# Designing a minibinder against a bacterial chromo domain-containing protein

The target was a chromo domain-containing protein from a Betaproteobacteria bacterium, or possibly one domain of it.

Target sequence: MFSPCYQLADIKAFKGKGAAHAAQRWVREAQTRLDAVYQEMEALKTRTRSVAGRSFAIEVYRRNRAGDVTVRWRWISGEHCTWEAVAPEVAQMPRVLREFYTEINIEMHTLNAVEASIRCECRRAINLIDLINGPGGRIS

Starting minibinder: MIEDEMERLFDGARTSRELVQAMWRVRQIFARQGFSVDESIRILEELLARMKDEDSREILALELRAYKRRRRRERRRRRRRR

This is the structural model for those sequences.
Amino acid sequence: MFSPCYQLADIKAFKGKGAAHAAQRWVREAQTRLDAVYQEMEALKTRTRSVAGRSFAIEVYRRNRAGDVTVRWRWISGEHCTWEAVAPEVAQMPRVLREFYTEINIEMHTLNAVEASIRCECRRAINLIDLINGPGGRIS
Amino acid sequence: MIEDEMERLFDGARTSRELVQAMWRVRQIFARQGFSVDESIRILEELLARMKDEDSREILALELRAYKRRRRRERRRRRRRR
């Protein structure tokens, strides 16, 4: 189903309890999509950890307060690394592995961008709920 | 035959991701069966001999080299044991 983020002129004209329910649905739907992103992030971690003799892999980082989750390259030794740091090693690999890591790197950056976008969406929906339920929610 | 099952894991693998996953599944079979490093090497050599697709051969060769390095380290440790 294709649903634009904003038919909000309609929602703002809609007084009262329907707006709160719509915003709560929005939060739940965004959270569901966010959970799917987290599953894909764990899949990237698993795939990169499955390569025999690897020097680096993707790790999933969870920041505690905001719940931000990102995927990053990390040396097996434990240090953070960037794609630029691992790319020379990737360049020395056989073609199958070069393609694998290159595709994964693009997917990693894509998932981080999508996570951030959906997180912003969740925050906006939550703020709308607070507005509707707070003193500023002048609807009956 | 377990070698036949392993070969079939590569039959549908076209992309780099699928090839890496196929190799990972082979490794999981080794773990379930409890194969030693020497047994794993023998099986990987058999798979490599049977495999015709260049990409599949390349990733099997990589895995085989990793197992041979592991075998060499284990043999060196045994020679240093008291």

All structures and outcomes were computed rather than measured, with binding judged by how a structure prediction model scored each variant's interface.

Variant 1. S16W/I59L ranked worse than the starting design. A small hydroxyl side chain on the binder's helix 2 became a bulky indole, and an isoleucine on helix 4 became its differently branched isomer. Neither design could be placed reliably on the target, so no contacts explained the difference. The starting design remained the running best.

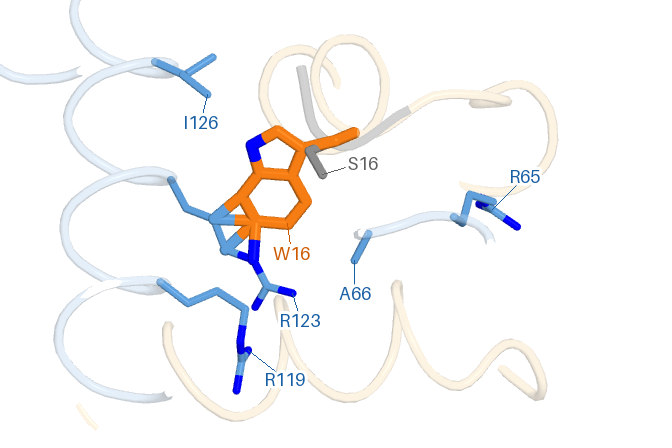
S16W with the old binder overlaid on the new pose, showing the old side chain in gray, the new one in orange and target R65, A66, R119, R123 and I126 in blue. Each close-up shows one of several predicted models, with close polar atoms joined by dashes; the description keeps to bonds found in a majority of the models.

Variant 2. S16N/E58R underperformed the starting design in silico. The binder gained an amide on helix 2 and exchanged a negative charge for a positive one on helix 4. Its position on the target stayed uncertain, leaving the result without a structural explanation, and both changes were dropped.

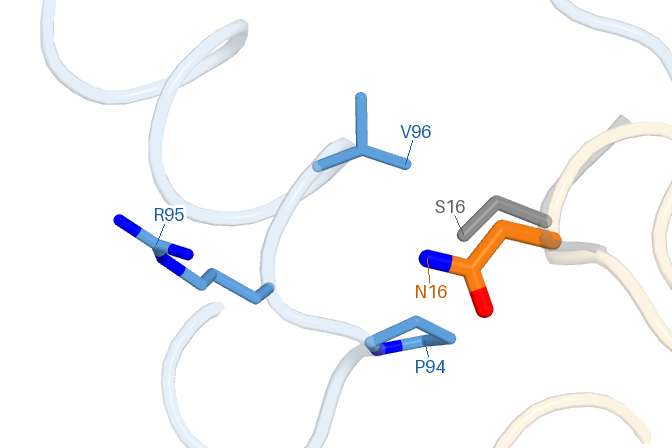
S16N, drawn with target P94, R95 and V96.

Variant 3. L62V was predicted to bind better and became the running best. The binder now took up a defined pose, with V62 on helix 4 resting against the target's loop residue P94 and helical residue L97. Valine is hydrophobic like leucine but one carbon smaller, and it may have let the helix settle closer to this nonpolar patch. Because the change came alone, the gain could be assigned to it.

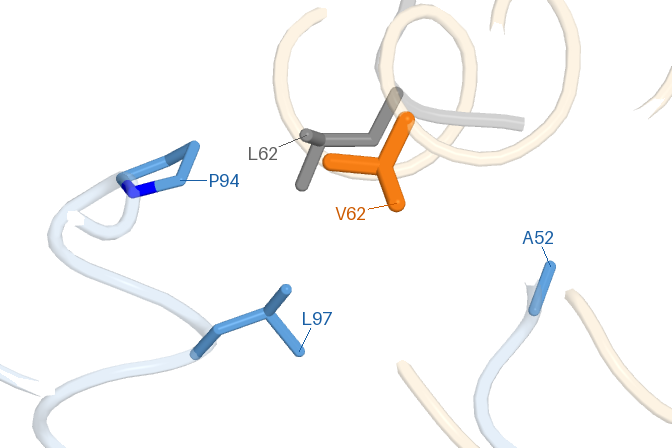
L62V beside target A52, P94 and L97.

Variant 4. E58K was expected to reduce affinity and was not kept. On the binder's helix 4, E58 had lain against target P94 and V96 and formed hydrogen bonds to the backbone of R95 and V96. With lysine, no dependable pose emerged. A carboxylate can accept hydrogen bonds from backbone amides at the start of a helix, whereas lysine cannot, and its positive charge may also have been unwelcome near target R95.

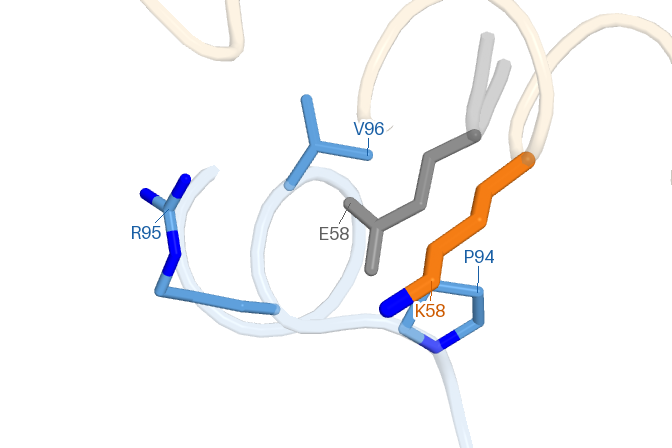
E58K beside target P94, R95 and V96.

Variant 5. S16M/R69T ranked far worse than the running best. Binder S16 had nestled against target V96, E99 and F100, hydrogen bonding to E103 and the backbone of F100, while binder R69 on helix 4 had only grazed target G53. The variant could not be placed with confidence. Methionine may have crowded the space around the serine, although the two changes could not be separated.

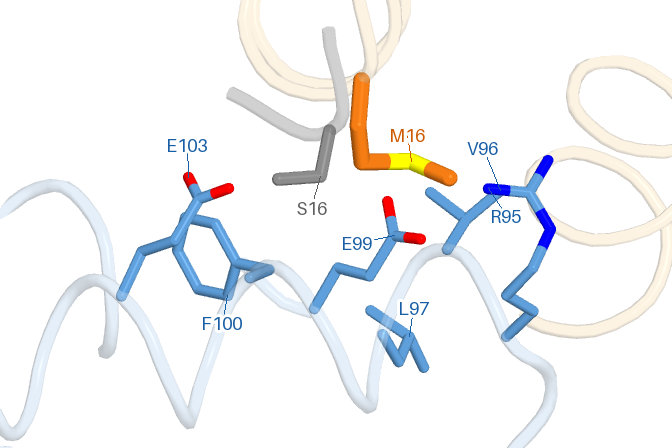
S16M among target V96, E99, F100 and E103.

Variant 6. L19V/D55Y was far inferior by the score. Binder L19 on helix 2 and D55 on helix 4 had both contacted target V96, and the aspartate had formed a salt bridge with target R95. Valine shortened one side chain and tyrosine removed the charge from the other. Either change could have explained why the pose became uncertain.

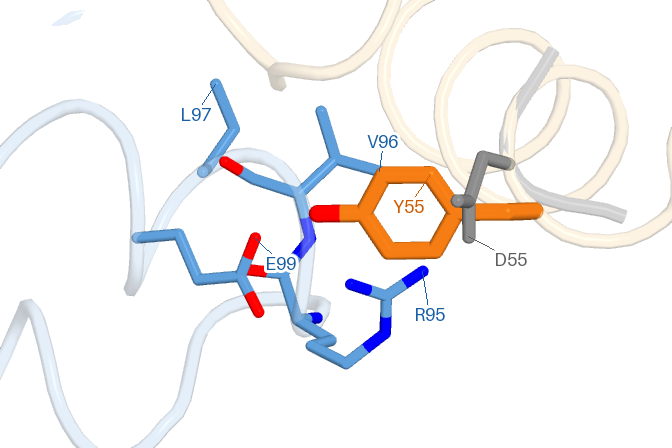
D55Y with target R95, V96, L97 and E99.

Variant 7. V20D/E58K was predicted to bind far worse. Binder V20 on helix 2 had packed against the ring of target F100, and binder E58 had held the target backbone at R95 and V96. No reliable pose remained. The loss exceeded that from E58K alone, suggesting an added cost for placing aspartate, which is hard to strip of water, against a hydrophobic surface.

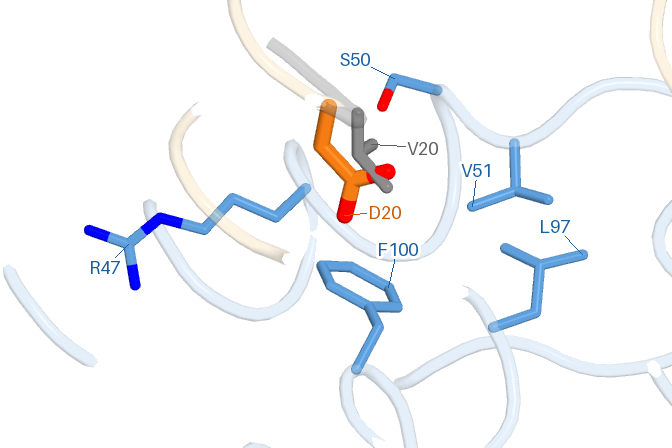
V20D near target R47, S50, V51, L97 and F100.

Variant 8. V20L/R27Y underperformed by a wide margin in silico. The binder's contacts from V20 to target F100 and from R27, farther along helix 2, to the backbone of target S50 gave way to an ill-defined pose. Leucine may have been too large, or tyrosine may have failed to reproduce the hydrogen bond made by the long, flexible arginine.

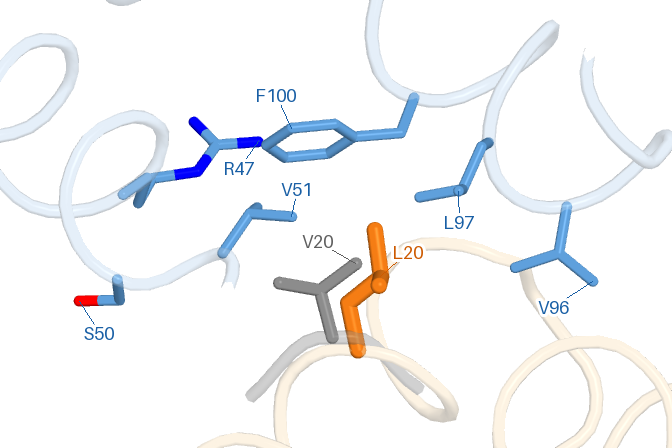
V20L near target S50, V51, V96, L97 and F100.

Variant 9. S16F/R69N was expected to reduce affinity sharply. A rigid ring replaced the binder serine that had fitted against target V96, E99 and F100, and asparagine replaced an arginine that scarcely reached target G53. The binder again lacked a settled position. As with methionine, crowding at binder position 16 was plausible, but position 69 had changed both times too.

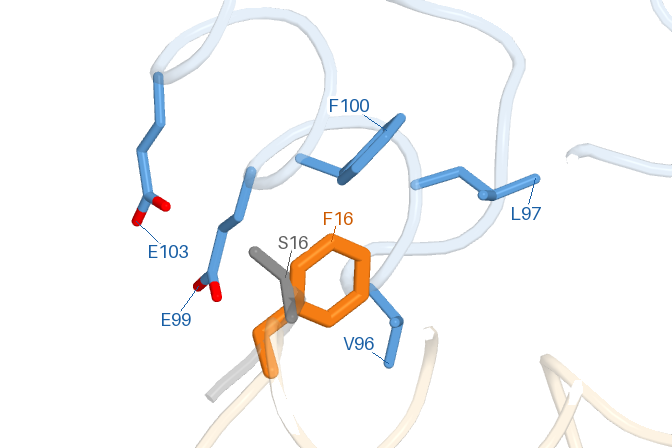
S16F among target V96, E99, F100 and E103.

Variant 10. V20T/R65E ranked far worse, leaving the L62V design as the running best. Threonine kept the shape of binder V20 but added a hydroxyl where target F100 had met only hydrocarbon. On helix 4, the charge was reversed at binder R65, which had merely brushed target P94. The pose became unreliable, perhaps because the F100 contact tolerated little polarity, though the charge reversal could also have contributed.

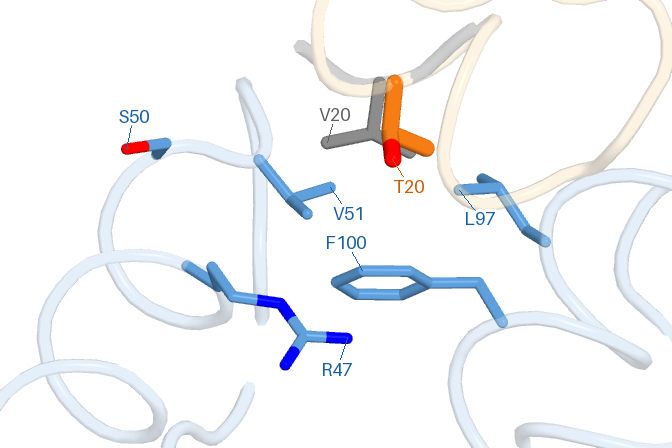
V20T with target R47, S50, V51, L97 and F100.

Variant 11. Q21D/E58D outperformed the running best in silico, and both changes were carried forward. Binder Q21 on helix 2 had made no lasting contact, whereas D21 formed a salt bridge with target R47. The shorter binder D58 stayed against target P94 but gave up the backbone hydrogen bonds and its contact with V96, which binder I59 now reached. Those hydrogen bonds were apparently dispensable when the negative charge was kept. The new salt bridge may have helped, but neither change was tested alone.

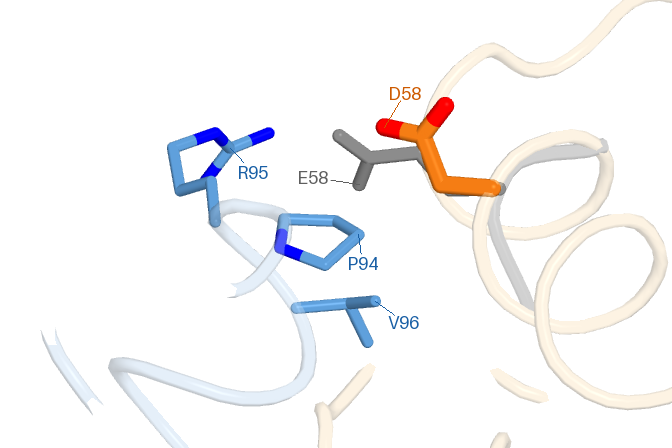
E58D beside target P94, R95 and V96.

Variant 12. L19F/I59M was expected to enhance affinity and became the running best. Both binder positions kept their partners, with F19 against target V96 and M59 against V96 and L97, while binder S16 regained a hydrogen bond to target E103. The larger ring and the flexible methionine may together have fitted this hydrophobic patch more closely, one from each helix.

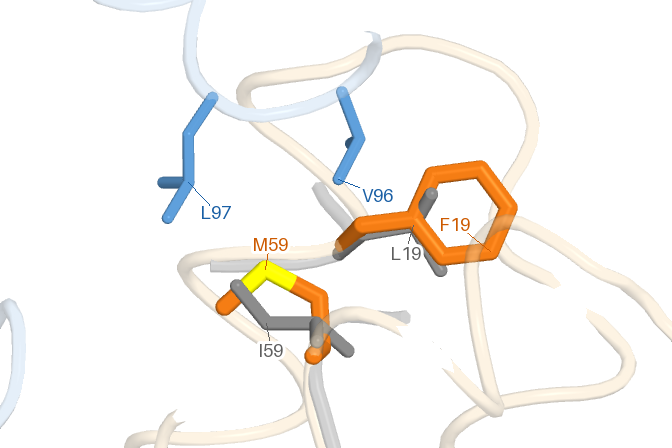
L19F and I59M with target V96 and L97.

Variant 13. S16A/M23H was inferior by the score and was set aside. Binder A16 still lay against target V96, E99 and F100 but had no hydroxyl to bond with E103. At binder position 23 on helix 2, neither methionine nor histidine engaged the target consistently. The missing hydroxyl was therefore the more evident candidate for the loss, though it was not isolated.

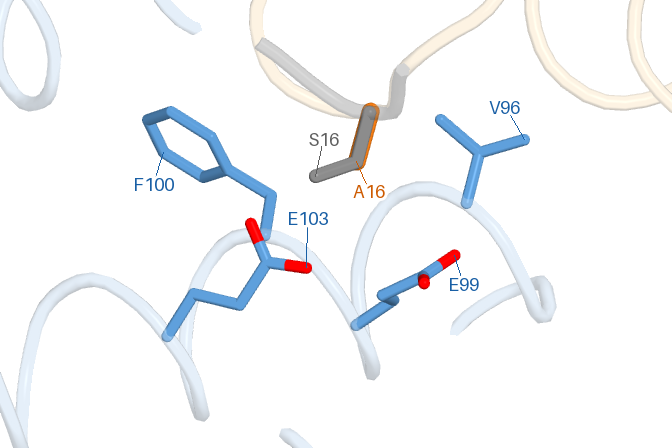
S16A among target V96, E99, F100 and E103.

Variant 14. W24A/Q33R ranked about the same as the running best and was not adopted. On the binder's helix 2, W24 had rested on target S50, which alanine hardly reached, and position 33 had no regular partner before or after. Binder R17 left target F100 and, along with binder D21, packed against target R47. Either the indole contributed little or this rearrangement made up for it.

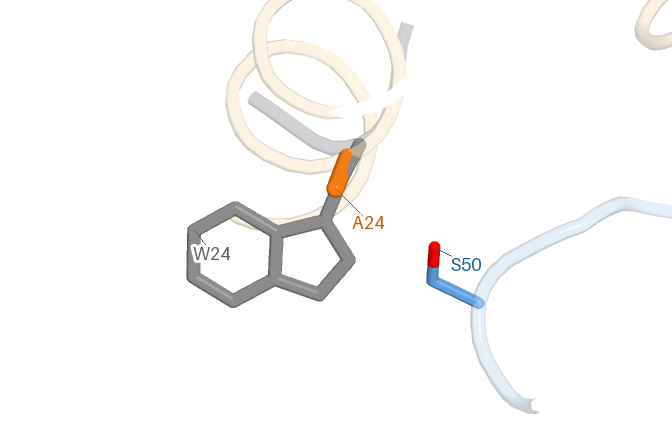
W24A beside target S50.

Variant 15. R27S/R78G was predicted to bind worse. Serine lost the hydrogen bond that binder R27 had made to the backbone of target S50, presumably because it was too short, and new packing between binder E63 and target A52 did not compensate. Binder position 78, near the end of helix 4, held no stable contact in either design, making the change at 27 the likelier cause.

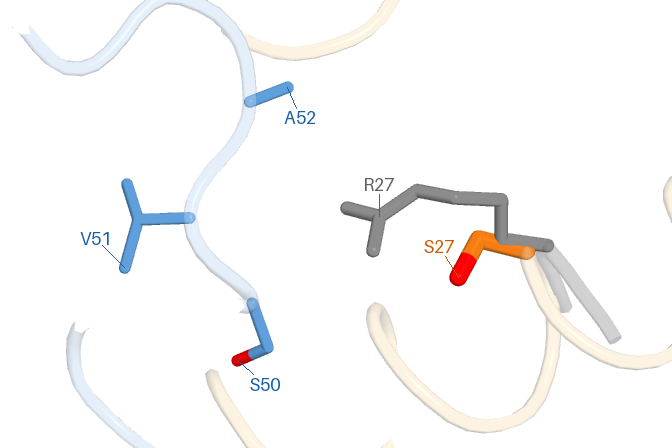
R27S with target S50, V51 and A52.

Variant 16. E7A/M23H was superior by the score and became the running best. Where binder M23 had lacked a consistent partner, H23 now packed against target V51 and hydrogen bonded to the backbone of A52. Binder R27 and E63 also closed onto A52, while the salt bridge from binder D21 to target R47 disappeared. Histidine offers both a flat face and polar nitrogens, which may suit a loop with accessible backbone. It had made no such contacts alongside S16A, however, so its role seemed to depend on context. An indirect effect of E7A, on helix 1 and without a target partner, remained possible.

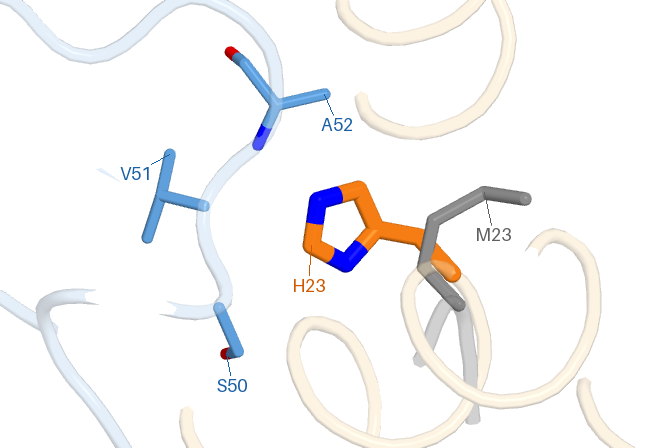
M23H with target S50, V51 and A52.

Variant 17. S16A/M51Q ranked far worse than the new running best. Binder A16 kept the contacts with target V96, E99 and F100, and binder position 51, in a loop, had no steady partner either way. Yet binder H23 lost its hold on target V51 and A52, and binder E63 also left A52. The serine's hydrogen bond to target E103 was already absent from the running best, so it could not explain the result. One or both changes may instead have shifted how the binder sat.

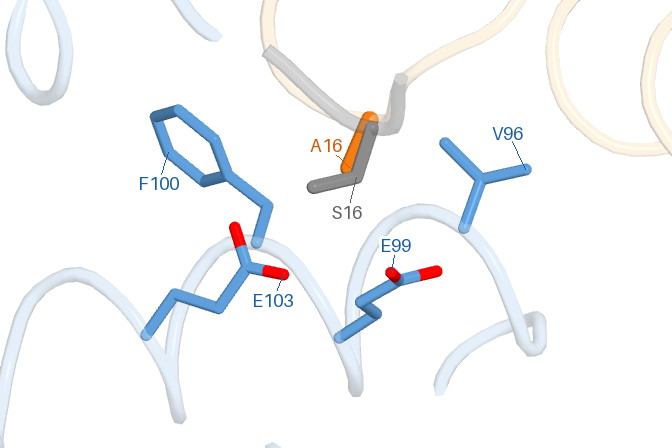
S16A, drawn with target V96, E99, F100 and E103.

Variant 18. F19I/R27F was expected to reduce affinity greatly. Binder I19 still met target V96, but F27 only skimmed target S50, losing the arginine's backbone hydrogen bond and its contact with A52. Along helix 2, binder S16 and R17 left target F100, and H23 left target V51. New interactions from binder S16 to target E99, and from binder R17 and D21 to target R47, did not make up the difference. Removing the donor at position 27 may have unseated the helix, though the smaller residue at 19 could have shared the blame.

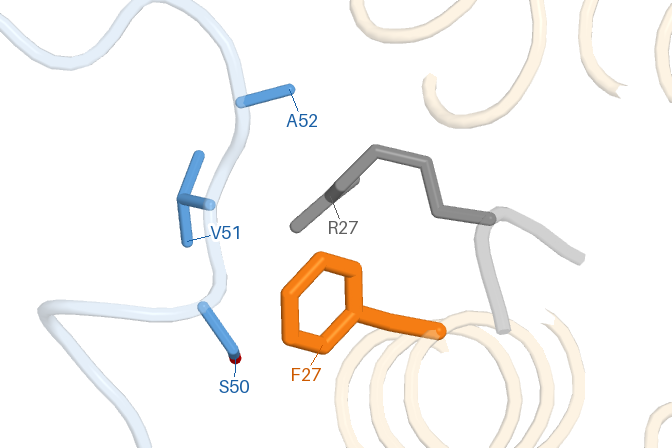
R27F with target S50, V51 and A52.

Variant 19. E63L/R78G was predicted to bind about as well as the running best, which was retained. Binder E63 on helix 4 had lain against target A52, whereas leucine made only glancing contact, and binder position 78 again had no regular partner. The apparent tolerance of R78G here supported the inference that R27S had caused the loss in variant 15.

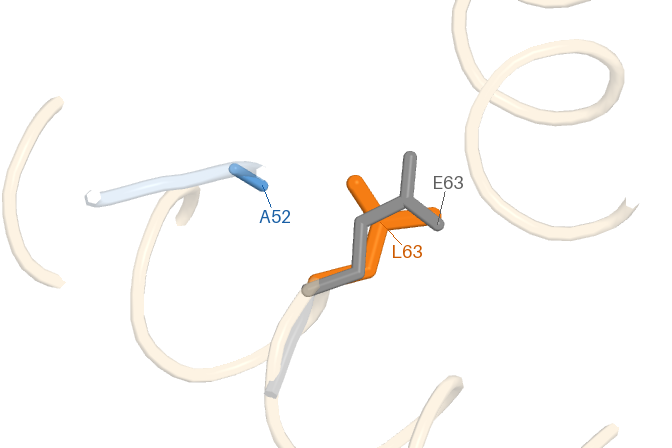
E63L beside target A52.

The best design overall was variant 16, which carried E7A/L19F/Q21D/M23H/E58D/I59M/L62V. It ranked far better than the starting design, and its interface was predicted with confidence.

Final minibinder: MIEDEMARLFDGARTSREFVDAHWRVRQIFARQGFSVDESIRILEELLARMKDEDSRDMLAVELRAYKRRRRRERRRRRRRR

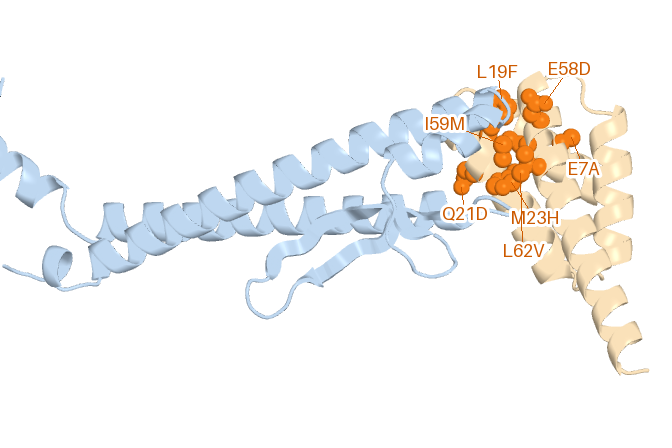
The final complex, with the target in pale blue, the binder in pale orange and the side chains that differ from the start as orange spheres.

Taken together, the predictions favored a binder that covered the target's nonpolar P94, V96, L97 and F100 with well-sized hydrophobic side chains from two helices. The clearest evidence was for a compact valine at binder position 62. Phenylalanine at 19 and methionine at 59 were favored as a pair, and every variant that replaced binder V20 or S16 ranked worse, although each carried a second change.

Polar contacts bordered this patch in the final model. Binder D55 paired with target R95, binder R17 paired with target E107, and an acidic residue was favored at binder position 58, beside target P94. Along target S50 to A52, the predictions favored side chains able both to pack and to hydrogen bond with the backbone, as binder H23 and R27 did. Binder W24 and E63 appeared more replaceable, and a salt bridge to target R47 seemed optional.

The predictions argued most directly against lysine at binder position 58. On the weaker evidence of paired changes, they also disfavored added bulk or loss of the hydroxyl at 16, a polar or larger residue at 20, removal of the acid at 55, and replacement of the arginine at 27.